# Tuning a nanobody against a Streptomyces DUF6968 protein

The binder covers a largely helical face of the target, a DUF6968 domain-containing protein from Streptomyces, along with the edge of a neighboring strand. This surface mixes hydrophobic, polar and charged side chains.

Target sequence: MTGGSVVDIQLGEVIAHRDVVADRKDGSSFPVAVRLWAPRRDSDPAGDWVCPCRLDGLGESRVWMIHGIDAVQALQLAFVCLKGQLAAVAEEEGLTFTWLGESGLAPGDVLG

Starting nanobody: EVQLVESGGGLVQAGGSLRLSCVASGITLSTRTMAWYRQPPGNERDWVATIMRGSAAYADSVKGRFTVSRDNAKNTLYLQMNSLEPEDTATYYCWDAKEEIWGQGTLVTVSS

All structures and binding outcomes here come from computation, not experiment. Numbering runs sequentially along each chain rather than following an antibody scheme.

At the start, the binder's CDR2 loop lies against target Gln73, Gln76 and Leu77, while CDR3 sits near target Lys83. Framework residues cover much of the remaining site. Each mutant is compared with the baseline, the best design so far.

## 1. A97D

A97D, in CDR3, is expected to enhance affinity. The binder's Ala97 holds target Lys83 only through a backbone hydrogen bond. Aspartate keeps that bond, packs against the lysine and forms a salt bridge with it, so charge pairing probably explains the gain. This mutant becomes the baseline.

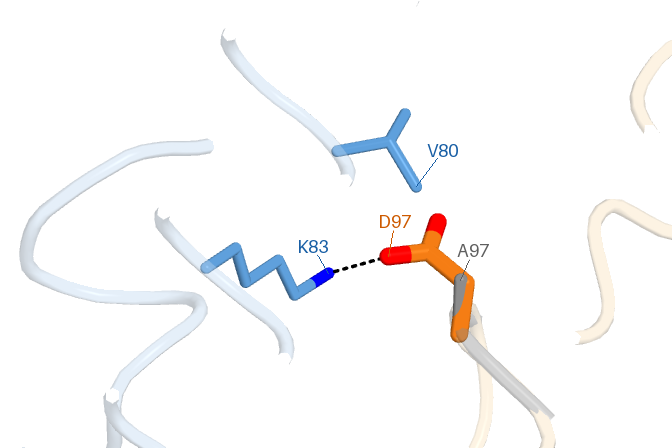
A97D near target Val80 and Lys83, with the old side chain gray, the new one orange and target residues blue. In every panel, a dashed line is a polar contact in that particular model; the discussion ignores those that don't recur across predictions.

## 2. A56L

The CDR2 swap A56L ranks lower. Alanine makes no lasting target contact, and leucine only grazes target Leu77. These contacts do not explain the drop, and the baseline stands.

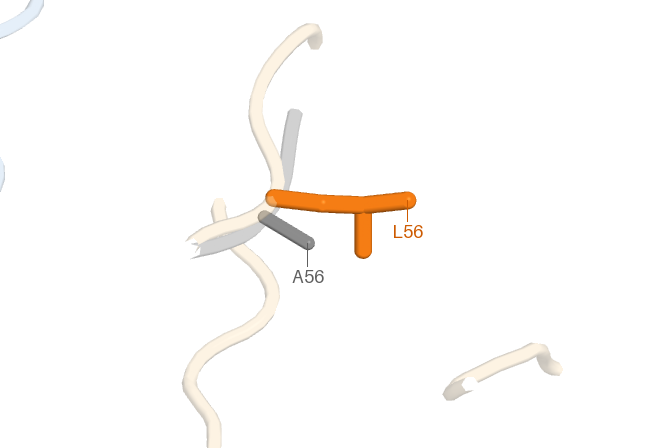
A56L, with no target residue close enough to draw.

## 3. T50I+D97N

T50I+D97N is predicted to be harmful and is dropped. In CDR2, isoleucine extends threonine's packing from target Leu77 to Val80 and Cys81. In CDR3, neutral asparagine replaces the salt bridge to target Lys83 with a hydrogen bond. The lost charge may outweigh the added packing, but this mutant cannot separate them.

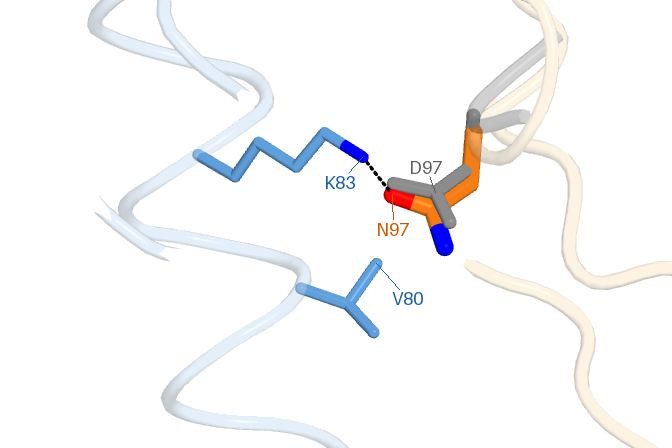
D97N beside target Val80 and Lys83.

## 4. M52I+E100D

M52I+E100D is predicted to be tolerated, ranking about level with the baseline, which stays. Like methionine, Ile52 in CDR2 rests on target Gln76 and Leu77. In CDR3, Glu100 packs against target Lys83 and hydrogen-bonds to the Gly108 backbone, whereas the shorter aspartate merely brushes Ala87 and Pro107. Glutamate's contacts thus look dispensable, unless the swaps offset each other.

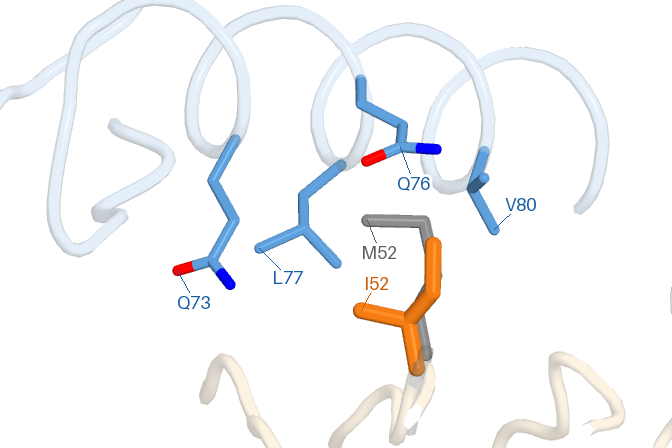
M52I with target Gln73, Gln76, Leu77 and Val80.

## 5. M52E+E100L

Together, M52E+E100L are expected to reduce affinity. Glu52 keeps target Leu77 but loses Gln76, and puts a charge beside a hydrophobic side chain. Leu100 still touches target Lys83 but gives up the Gly108 hydrogen bond. Either swap could be responsible, and neither is kept.

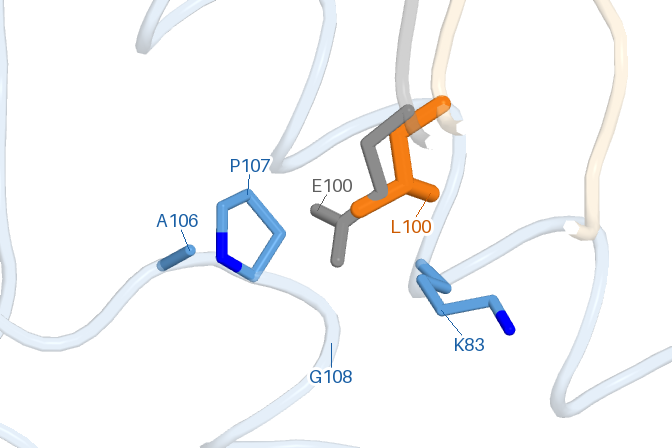
E100L with target Lys83, Ala106, Pro107 and Gly108.

## 6. M34L

M34L, in CDR1, is predicted to be harmless, with no clear gain. Neither side chain makes steady contact with the target, which fits a neutral result, although binder Lys63 loses a hydrogen bond to target His67. The baseline keeps methionine.

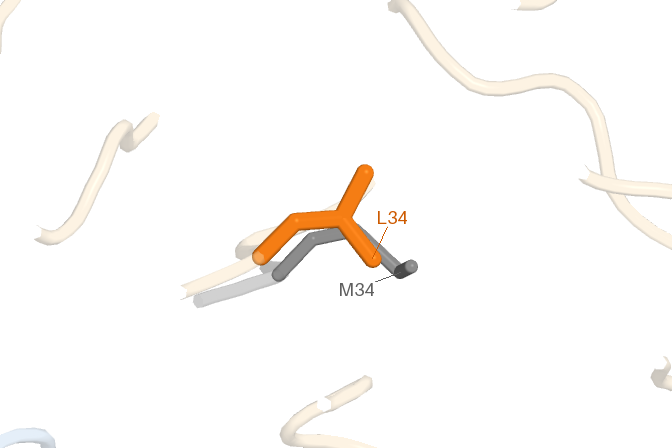
M34L, with no target residue within drawing range.

## 7. D97R

D97R is predicted to be severely damaging. Arginine reaches target Val80, but loses the salt bridge and backbone hydrogen bond to Lys83 and places its own positive charge near that lysine. Framework contacts also rearrange. Trading attraction for repulsion is the likely cause, and Asp97 stays.

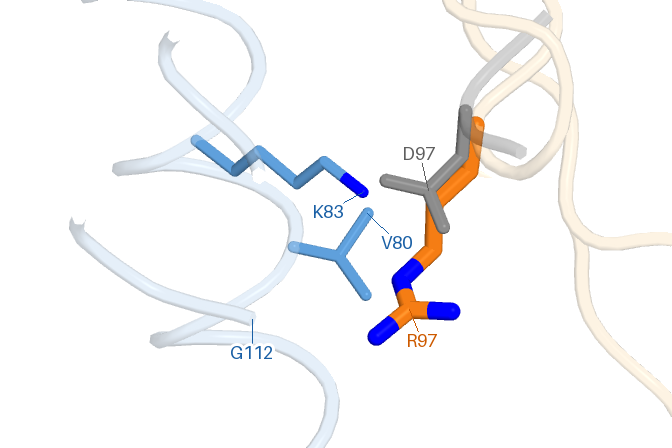
D97R with target Val80, Lys83 and Gly112.

## 8. M52V

M52V ranks far lower and is discarded. Valine still meets target Leu77 but no longer reaches Gln76. Since isoleucine reaches both in a tolerated mutant, this position seems to need enough length as well as hydrophobicity.

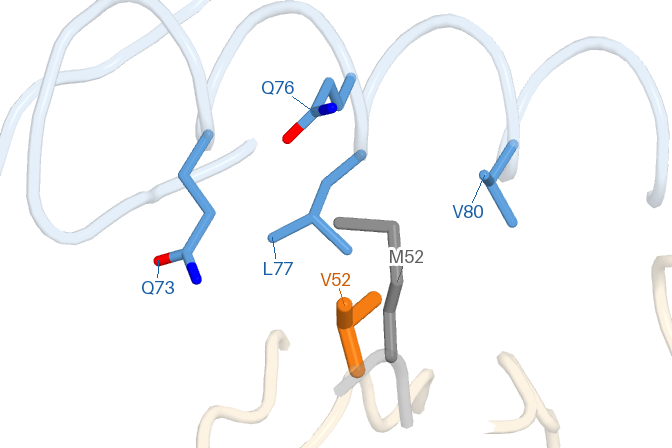
M52V with target Gln73, Gln76, Leu77 and Val80.

## 9. E100I

E100I is expected to hurt. Glutamate's packing and hydrogen bond give way to glancing contacts with target Lys83, Ala87 and Gly108, and binder Tyr37 shifts its contacts along the helix. Aspartate also makes little contact here yet appears in a tolerated mutant, so negative charge near the lysine may matter more than direct touch. The baseline is unchanged.

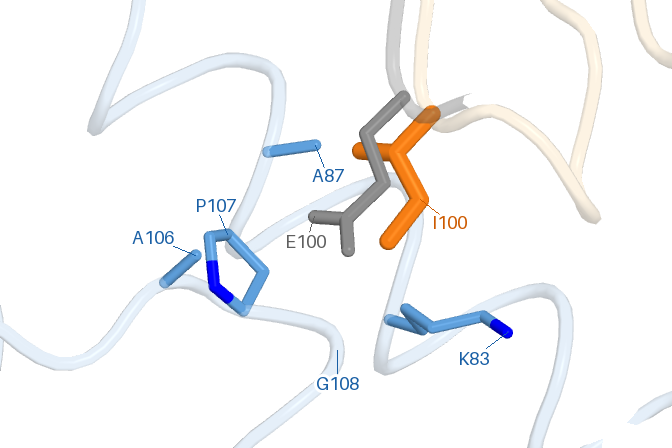
E100I with target Lys83, Ala87, Pro107 and Gly108.

## 10. T33Y

The CDR1 swap T33Y is predicted to be harmful. Threonine packs on target Val80, and tyrosine adds contact with Leu77 and a hydrogen bond to Gln76. However, binder Met52 loses its hold on Gln76 and Leu77, and binder Ala57 also leaves Leu77. The ring appears to crowd out useful CDR2 packing, and threonine stays.

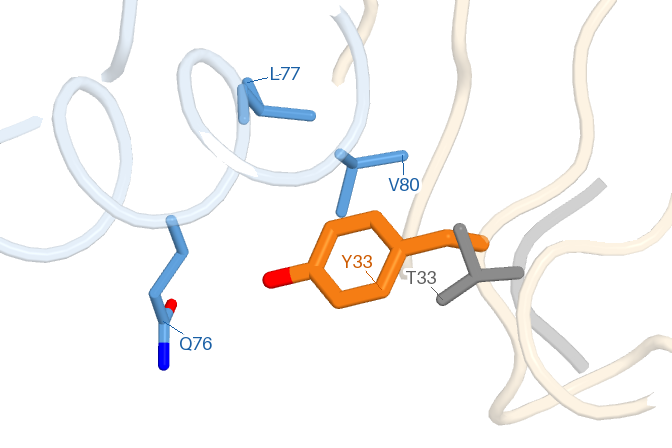
T33Y with target Gln76, Leu77 and Val80.

## 11. S55T+D97T

S55T+D97T is expected to reduce affinity sharply. In CDR2, Thr55 keeps serine's hydrogen bond to target Gln73 but not its packing. Thr97 touches target Val80 and retains the backbone bond to Lys83, without the salt bridge. The missing charge is a plausible cause, though both swaps may contribute. Neither is retained.

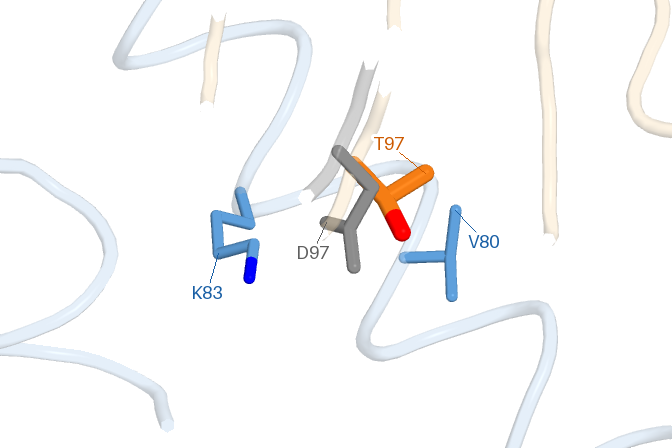
D97T beside target Val80 and Lys83.

## 12. S55R+D97G

S55R+D97G ranks below the baseline and is set aside. Arg55 exchanges serine's hold on target Gln73 for faint contact with Ile69 and Gln73. Gly97, lacking a side chain, keeps only the backbone bond to target Lys83. Both sites lose interactions, so the cost cannot be assigned to one.

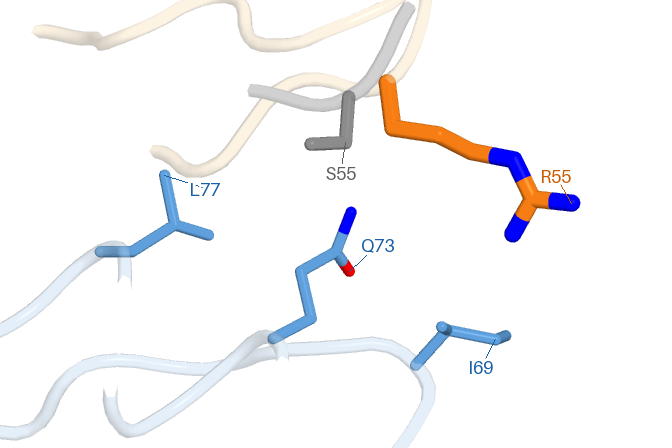
S55R with target Ile69, Gln73 and Leu77.

## 13. R53G+E100D

R53G+E100D is predicted to be advantageous and becomes the baseline. Position 53 in CDR2 makes no steady target contact before or after. Asp100 again trades glutamate's contacts for a light touch on target Ala87 and Pro107. The contacts do not explain the gain. Glycine might relax the loop, or removing arginine might improve the charge balance, but neither swap is tested alone.

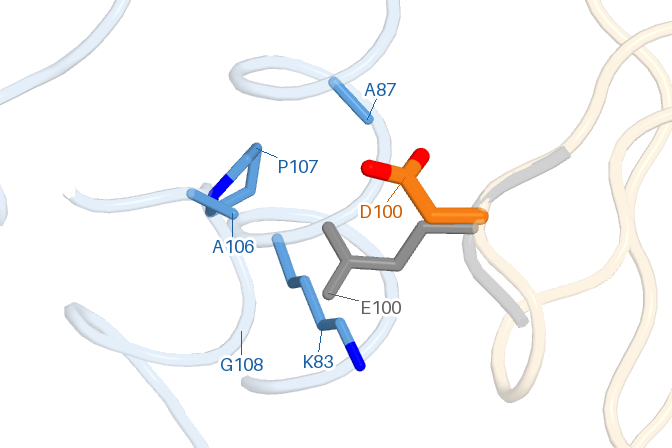
E100D with target Lys83, Ala87, Pro107 and Gly108.

## 14. S55A+A56L

S55A+A56L is expected to help, and both swaps join the baseline. Ala55 packs against target Gln73 where serine made a hydrogen bond. Leu56 skims target His67, which alanine did not touch. A56L alone ranks lower in mutant 2, so the benefit may come from Ala55, or leucine may behave differently in the altered loop.

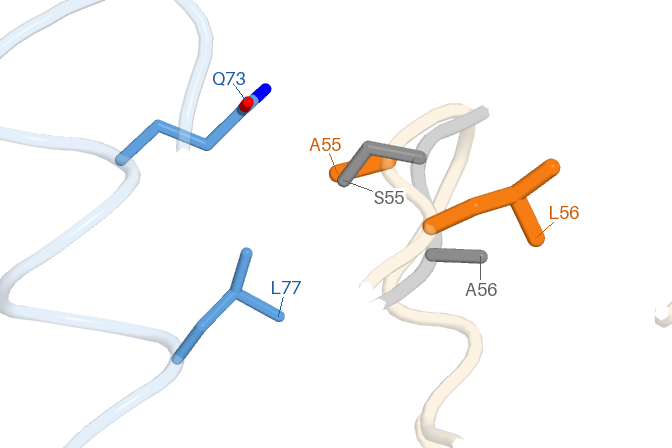
S55A+A56L near target Gln73 and Leu77.

## 15. D97G

D97G is predicted to be very harmful. The backbone bond to target Lys83 survives, but the salt bridge and side-chain packing vanish, and binder Thr50 loses contact with target Leu77. Made alone, this swap suggests that aspartate's side chain supplies much of the position's value. The baseline holds.

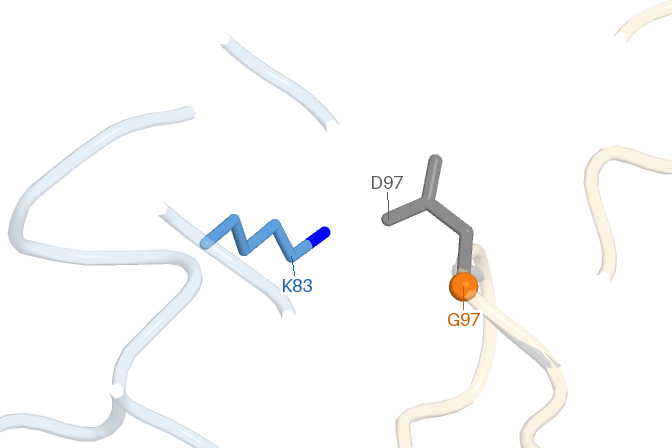
D97G beside target Lys83.

## 16. A55R

A55R is expected to hurt considerably. Arginine keeps alanine's packing on target Gln73, adds a hydrogen bond to it and reaches Ile69, while binder Thr50 loses target Leu77. Despite the new contacts, a long, charged side chain may disturb how CDR2 sits. Alanine stays.

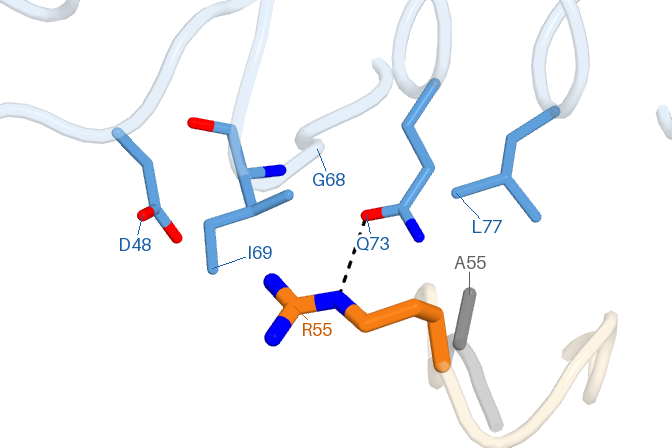
A55R with target Gly68, Ile69, Gln73 and Leu77.

## 17. D97N

D97N ranks lower and is not kept. Asparagine is close to aspartate in shape and still hydrogen-bonds to target Lys83, but it loses the packing and cannot form a salt bridge. This close comparison suggests that the negative charge itself matters.

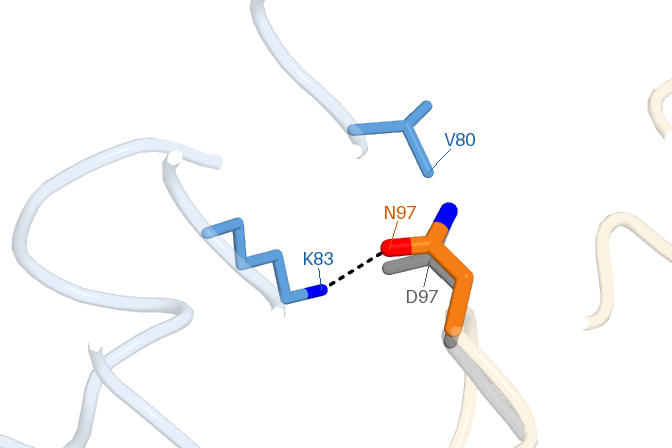
D97N beside target Val80 and Lys83.

## What this target wants from a binder

The best design is mutant 14, carrying R53G+S55A+A56L+A97D+E100D. It ranks far higher than the starting nanobody, and its interface is predicted with confidence.

Final sequence: EVQLVESGGGLVQAGGSLRLSCVASGITLSTRTMAWYRQPPGNERDWVATIMGGALAYADSVKGRFTVSRDNAKNTLYLQMNSLEPEDTATYYCWDDKEDIWGQGTLVTVSS

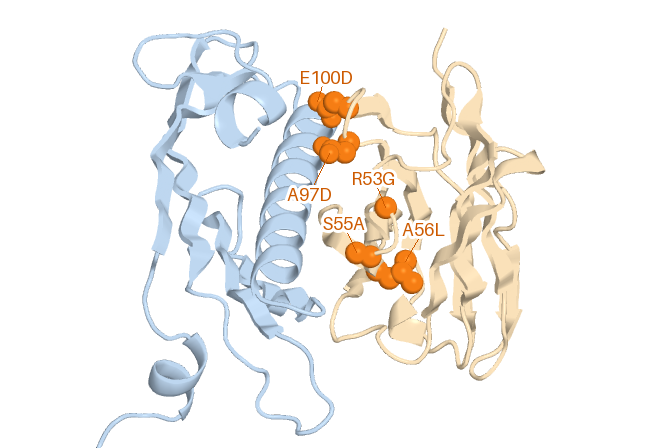
The final complex, with the target pale blue, the binder pale orange and side chains that differ from the start as orange spheres.

Above all, the predictions favor aspartate at binder position 97, paired with target Lys83. Neutral replacements fare worse, and arginine much worse. Position 100 also seems to prefer an acidic side chain to a hydrophobic one.

In CDR2, the predictions favor a hydrophobic residue at 52 long enough to span target Gln76 and Leu77, such as methionine or perhaps isoleucine, and a small one at 55 against Gln73. Gly53 and Leu56 belong to the best design, but their individual value is unresolved. In CDR1, the compact Thr33 covers target Val80 while leaving room for CDR2.

The rest of the modelled interface rests largely on residues that are never varied. Binder Trp47 packs on target Trp64, Ile66 and Cys81, while binder Tyr37, Trp95 and Trp102 line the helix from Lys83 to Glu91. Binder Glu44 and Asp46 pair with target Arg62, and binder Arg45 with target Glu92.

The predictions argue against losing the negative charge at 97, shortening 52 to valine, and placing isoleucine at 100, tyrosine at 33 or arginine at 55. The last two show that a side chain can gain contacts while the design as a whole ranks lower.